Biochemist: The target is a Pseudomonas adhesin, or possibly one domain of it: MSLPYPEPPRENAPDLESTDQAVKIWISAITNPITPVRGATVERFPIADLLDAQNNVVKSGGTFTLVSPLPKPPNVTVQTQPGTAMNGYVKVENVQANITVVCRFTPHSPYSHLTGTYTLNIQPR

The starting minibinder has 65 residues: QSLEEIGLEFHKKQLAILKKKLQKAQDIYYSKKSISPAERKELMNAALEIARVQRRILRYKKALQ

Co-folded model of the target and the binder:
Amino acid sequence: MSLPYPEPPRENAPDLESTDQAVKIWISAITNPITPVRGATVERFPIADLLDAQNNVVKSGGTFTLVSPLPKPPNVTVQTQPGTAMNGYVKVENVQANITVVCRFTPHSPYSHLTGTYTLNIQPR
Amino acid sequence: QSLEEIGLEFHKKQLAILKKKLQKAQDIYYSKKSISPAERKELMNAALEIARVQRRILRYKKALQ
């Protein structure tokens, strides 16, 4: 594909997996707030990455869980996407009022201390 | 300008483009009460692509320290 300016050299894609220890978590973020029409179902797909000191990905598994609101509203779903280890799924059905959903990714051992959070701020219009 | 600086600037521009595309798609999709399986896949793939570009940016930034 041609660009309006010279395309820079690329590293090999996909990203290489690290053999070093993870030292931090990174959670993808998308713009907040979102403004769906009232009554909409909102779905989002957070991505968690464990990173070594050079910011290379360390493969691990883990779990996305709901932090707030608690107790969990019946219209809110937070889970790890089926068939993935580190991809999240957040759903809020029939949104009628402002809601902020906070979820946390907790890696499996030995990285369970490297947690990250994802915040979805919904302001229906 | 080093190859790492060129790569960082390119991926920052790509990230901005992807975020704008995603925002436009979300504005259209969230004007509906529900989205189709194809639209859901599009949003999921956009999230994955943005995450990949963000990771590359982090690696370029580290390499430039």

How does it sit?

Structural biologist: All structures and outcomes here are model predictions, with no experimental test behind them. The binder has two helices joined by a loop. Tyr30, on helix 1, and the loop's Lys33 make backbone hydrogen bonds with target Val37 and Thr41. Helix 2 lies across target Phe45, Ile47 and Trp26, with salt bridges along its length.

Biochemist: What does Gln54Tyr do on helix 2?

Structural biologist: It is predicted to be neutral. Tyrosine packs against target Trp26, as glutamine does. Small contacts appear elsewhere, but binder Leu58 loses touch with that tryptophan, so the ring may simply redistribute the packing.

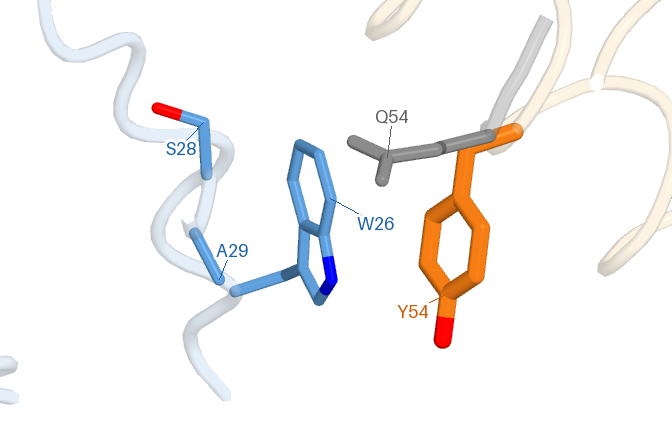
Gln54Tyr beside target Trp26, Ser28 and Ala29, with the old side chain gray, the new one orange and target residues blue. Throughout, dashed lines are the polar contacts of just the one model drawn; the text follows the consensus of the predictions, so the two can differ.

Biochemist: And Phe10Tyr, early in helix 1?

Structural biologist: Predicted binding is about the same. Phenylalanine rests on target Tyr5, Glu7 and Pro8, while tyrosine keeps only Pro8, suggesting that this patch contributes little.

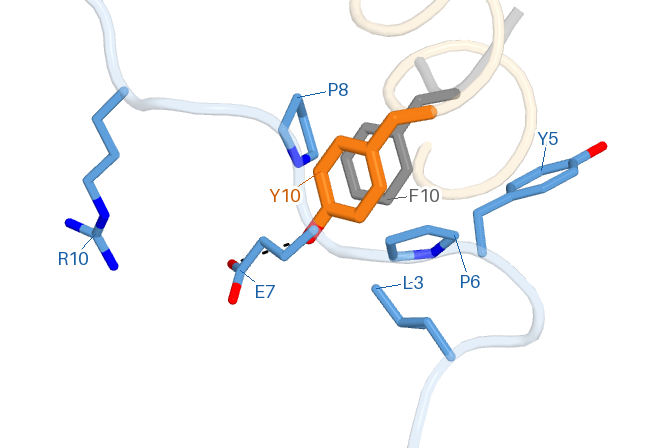
Phe10Tyr near target Tyr5, Glu7 and Pro8.

Biochemist: How about Arg40His, near the start of helix 2?

Structural biologist: That comes out behind in the prediction. Arginine packs against target Glu43 and forms a salt bridge with it. Histidine is shorter and mostly uncharged, so it probably cannot do that job, though its placement is too uncertain to tell.

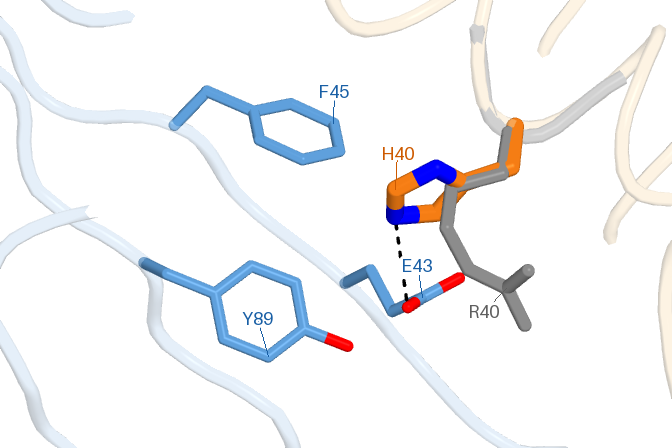
Arg40His with target Glu43, Phe45 and Tyr89.

Biochemist: What happens with Arg55Tyr, further along that helix?

Structural biologist: It is predicted to impair binding severely. Arginine bridges two target carboxylates, Asp15 and Asp49. The model cannot place tyrosine reliably, but a neutral ring offers no countercharge to either, which is the likely problem.

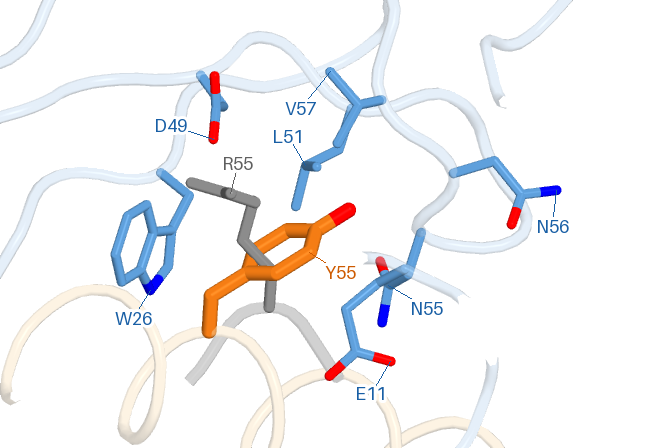
Arg55Tyr with target Asp49, Leu51 and Val57.

Biochemist: Leu48Phe, in the middle of helix 2?

Structural biologist: The prediction hardly moves. Either hydrophobic side chain covers target Ile47. With phenylalanine, binder Ala51 no longer touches that isoleucine, so extra bulk seems to bring no net gain.

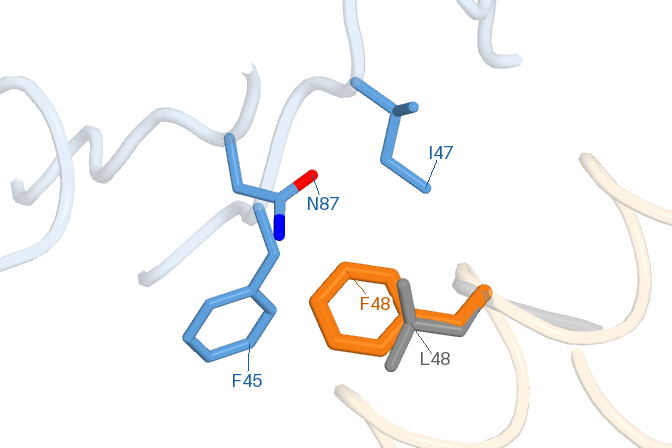
Leu48Phe beside target Phe45 and Ile47.

Biochemist: And next door, Ala47Phe?

Structural biologist: It comes out level in the prediction. Alanine only grazes target Ile30, Phe45 and Ile47, whereas phenylalanine leans on target Arg44. The binder shifts, making new contacts but giving up packing from Ala51 to target Trp26 and from Leu58 to target Asn55. These may cancel out.

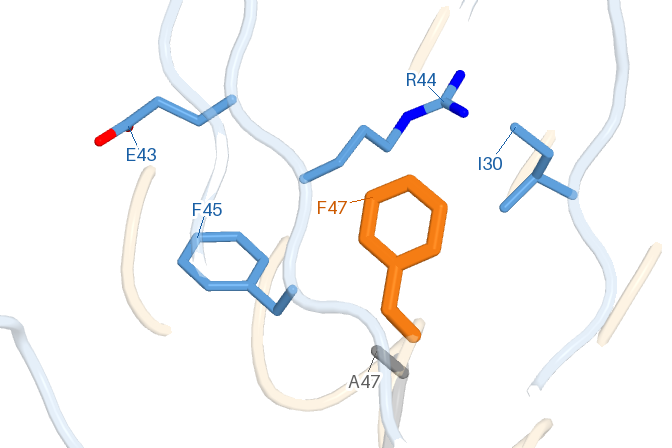
Ala47Phe among target Ile30, Arg44 and Phe45.

Biochemist: What about Gln54Glu?

Structural biologist: Predicted binding is much stronger, and this design becomes the current lead. Glutamate keeps the packing on target Trp26 and adds hydrogen bonds to both Trp26 and Ser28. A carboxylate is a strong acceptor, which plausibly suits these donors better than glutamine or tyrosine does. The binder also repositions: Ile35 gains packing on target Glu43 and Arg55 on target Val57, while Tyr30 loses its hydrogen bond to target Arg44 and Ala51 leaves target Trp26.

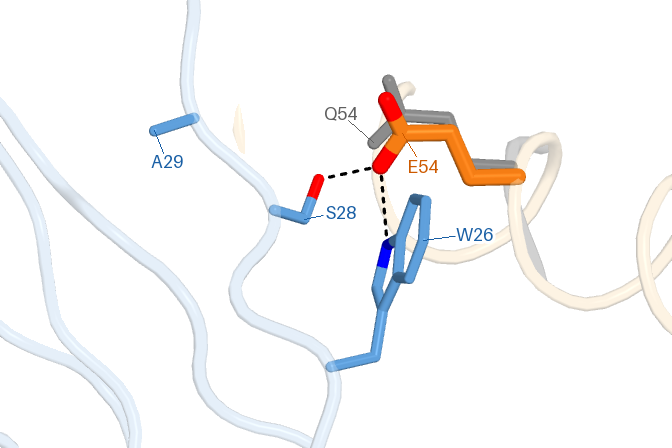
Gln54Glu beside target Trp26 and Ser28.

Biochemist: With Glu54 in place, what does Phe10Trp do?

Structural biologist: It is predicted to be neutral. Phenylalanine now just brushes target Glu11, while tryptophan spreads over target Leu3, Tyr5, Glu7 and Pro8. The contacts don't explain why that added coverage earns nothing.

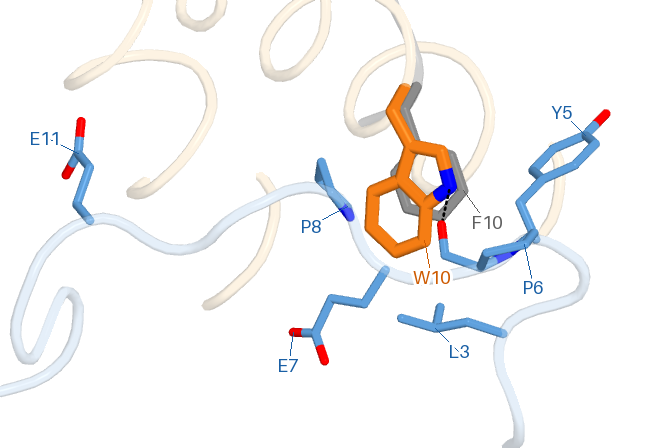
Phe10Trp with target Leu3, Tyr5, Glu7 and Pro8.

Biochemist: Arg56Tyr, late in helix 2?

Structural biologist: Predicted binding is essentially unchanged. In the current lead, this arginine hydrogen-bonds to the backbone of target Glu11; tyrosine packs against that residue instead. Unlike its neighbour Arg55, it appears replaceable.

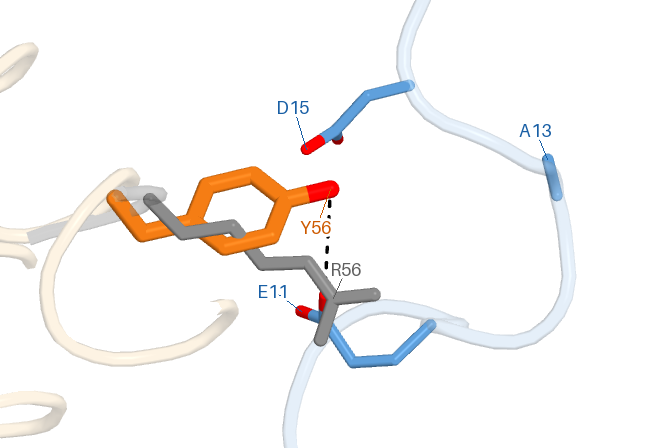
Arg56Tyr near target Glu11, Ala13 and Asp15.

Biochemist: And Tyr60Arg, a turn further on?

Structural biologist: It makes no real difference to the prediction. Tyrosine only skims target Pro9, and arginine finds no lasting partner, so there seems little at stake here.

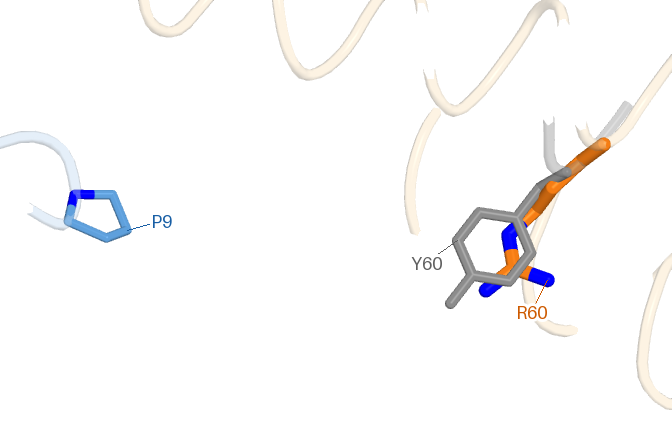
Tyr60Arg near target Pro9.

Biochemist: What of Asp27Lys, which reverses a charge on helix 1?

Structural biologist: The design comes out even with the current lead in the prediction. Aspartate has a backbone-mediated hydrogen bond with target Arg125, which lysine scarcely reaches. That link is apparently dispensable.

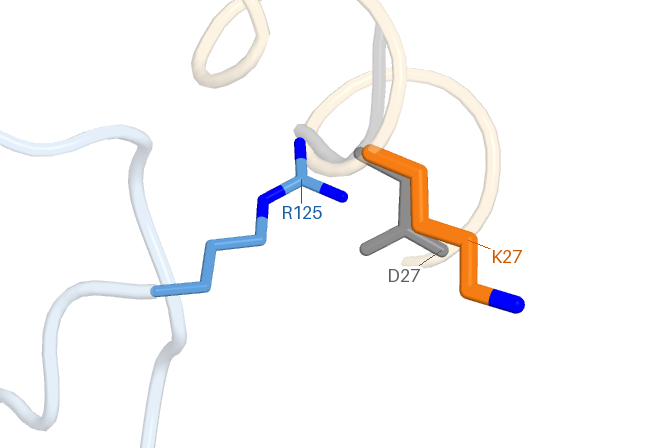
Asp27Lys beside target Arg125.

Biochemist: Ile35Leu, in the binder's loop?

Structural biologist: Another change predicted to be neutral. Both isomers pack against target Glu43, so the exact branching seems unimportant.

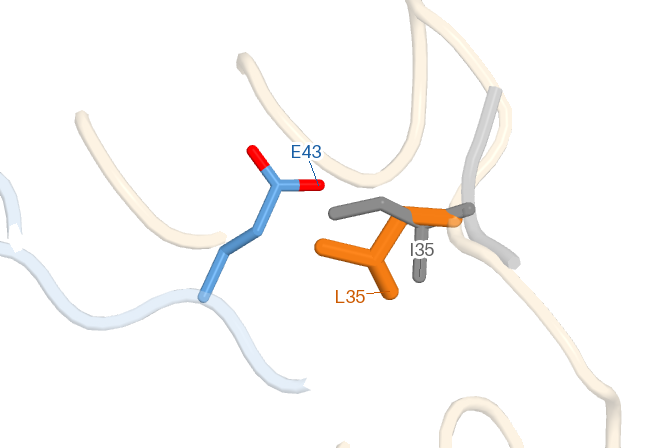
Ile35Leu beside target Glu43.

Biochemist: How does Gln26Glu fare on helix 1?

Structural biologist: It is predicted to improve binding, and is carried forward with Glu54 as the current lead. Glutamine sits loosely near target Ile30, Ile34 and Arg44. Glutamate packs against Ile34 and forms a salt bridge with Arg44. Since the two side chains are almost the same size, the charge is the likely source of the gain.

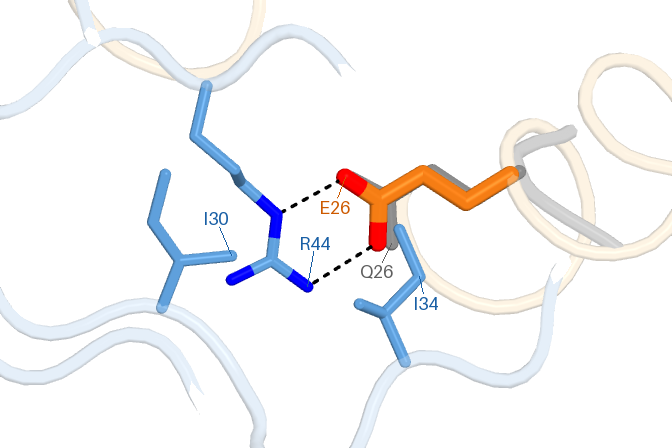
Gln26Glu with target Ile30, Ile34 and Arg44.

Biochemist: And Glu26Thr at that same position?

Structural biologist: Predicted binding is weaker, so glutamate stays. Threonine still touches target Ile34, but offers Arg44 a hydrogen bond in place of the salt bridge. Binder Tyr30 also loses its packing on Ile34. With glutamine and threonine both behind glutamate, polarity alone seems a poorer match than negative charge.

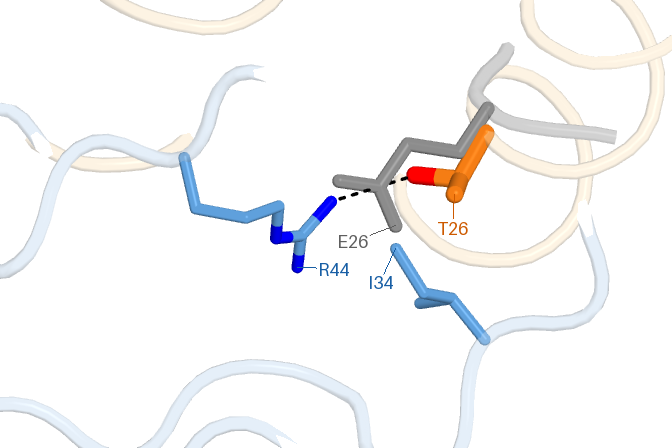
Glu26Thr beside target Ile34 and Arg44.

Biochemist: What does Glu49Asn do on helix 2?

Structural biologist: The predicted effect is negligible. Neither side chain holds a consistent contact with the target, so this charge probably has no partner to lose.

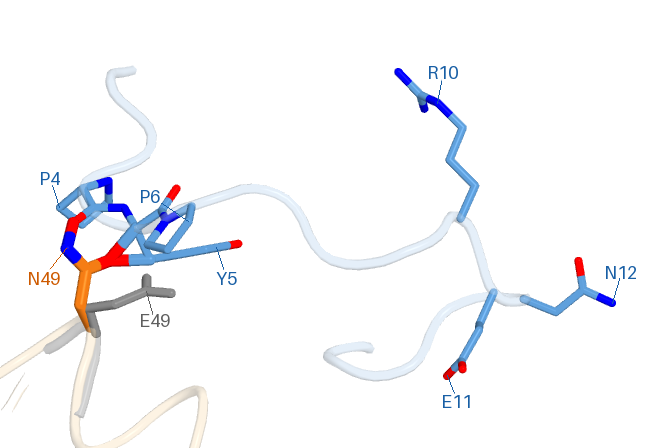
Glu49Asn with target Arg10, Glu11 and Asn12.

Biochemist: Ser31Gln, toward the end of helix 1?

Structural biologist: It is neither ahead nor behind in the prediction. Serine hydrogen-bonds to target Arg125, and the longer glutamine packs against it instead. As at binder position 27, the manner of touching Arg125 seems to matter little.

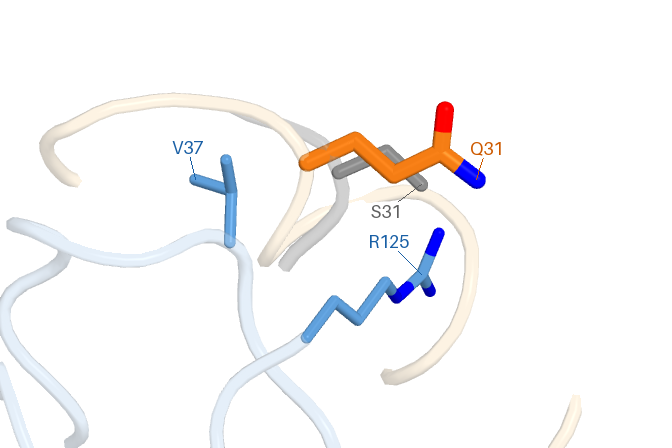
Ser31Gln near target Val37 and Arg125.

Biochemist: And Phe10Trp, now with both Glu26 and Glu54 present?

Structural biologist: It is again predicted to be neutral. Phenylalanine here lightly touches target Arg10, while tryptophan packs on target Glu7, and binder Lys62 loses contact with target Gln54. The shifting partners of position 10 suggest it has no well-defined pocket.

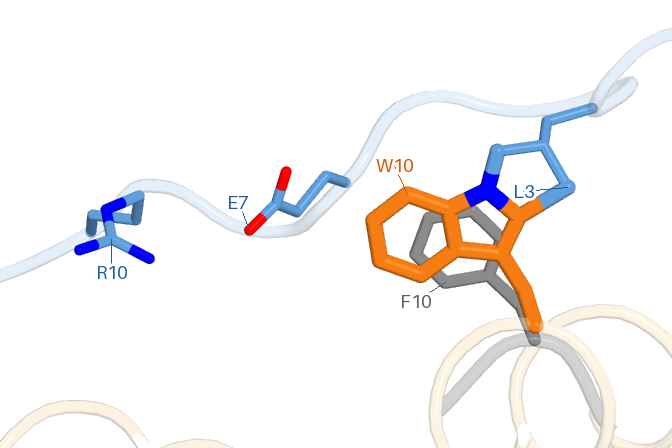
Phe10Trp with target Leu3, Glu7 and Arg10.

Biochemist: Which design is best overall?

Structural biologist: The one carrying just Gln54Glu and Gln26Glu. Its predicted binding is much stronger than the starting design's, and its interface is modelled with confidence.

Its sequence is: QSLEEIGLEFHKKQLAILKKKLQKAEDIYYSKKSISPAERKELMNAALEIARVERRILRYKKALQ

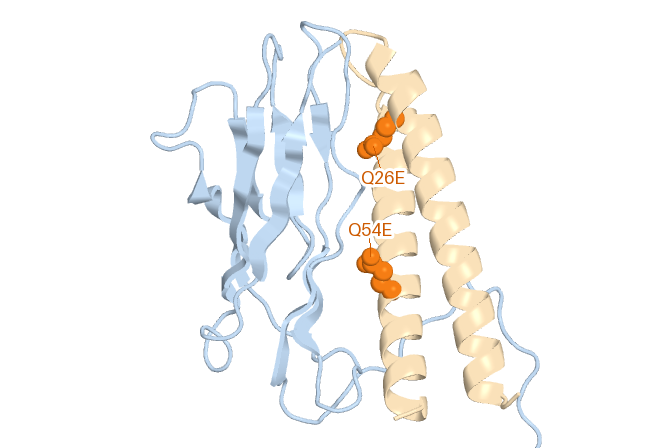
The final complex, with the target pale blue, the binder pale orange and the changed side chains Glu26 and Glu54 as orange spheres.

Biochemist: So what does this target want from a binder?

Structural biologist: The predictions favor four well-placed charges on the binder: Glu54 accepting hydrogen bonds from target Trp26 and Ser28, Glu26 pairing with target Arg44, Arg55 bridging target Asp15 and Asp49, and Arg40 meeting target Glu43.

Around these, the modelled interface rests on nonpolar packing: binder Leu22 on target Ile30, Leu43, Met44 and Ala47 on target Phe45, Leu48 and Ala51 on target Ile47, and Leu58 on target Trp26. Binder Tyr30 covers target Ile34, Pro36 and Val42 and, with Lys33, supplies backbone hydrogen bonds. Most of these positions are not varied here, so their importance is inferred from the structure.

Binder positions 10, 27, 31, 35, 49, 56 and 60 tolerate the changes tried, and larger aromatic side chains at 10, 47, 48 or 54 bring no predicted gain. What the predictions argue against is trading away any of the four charges for a neutral side chain, most of all at positions 54 and 55.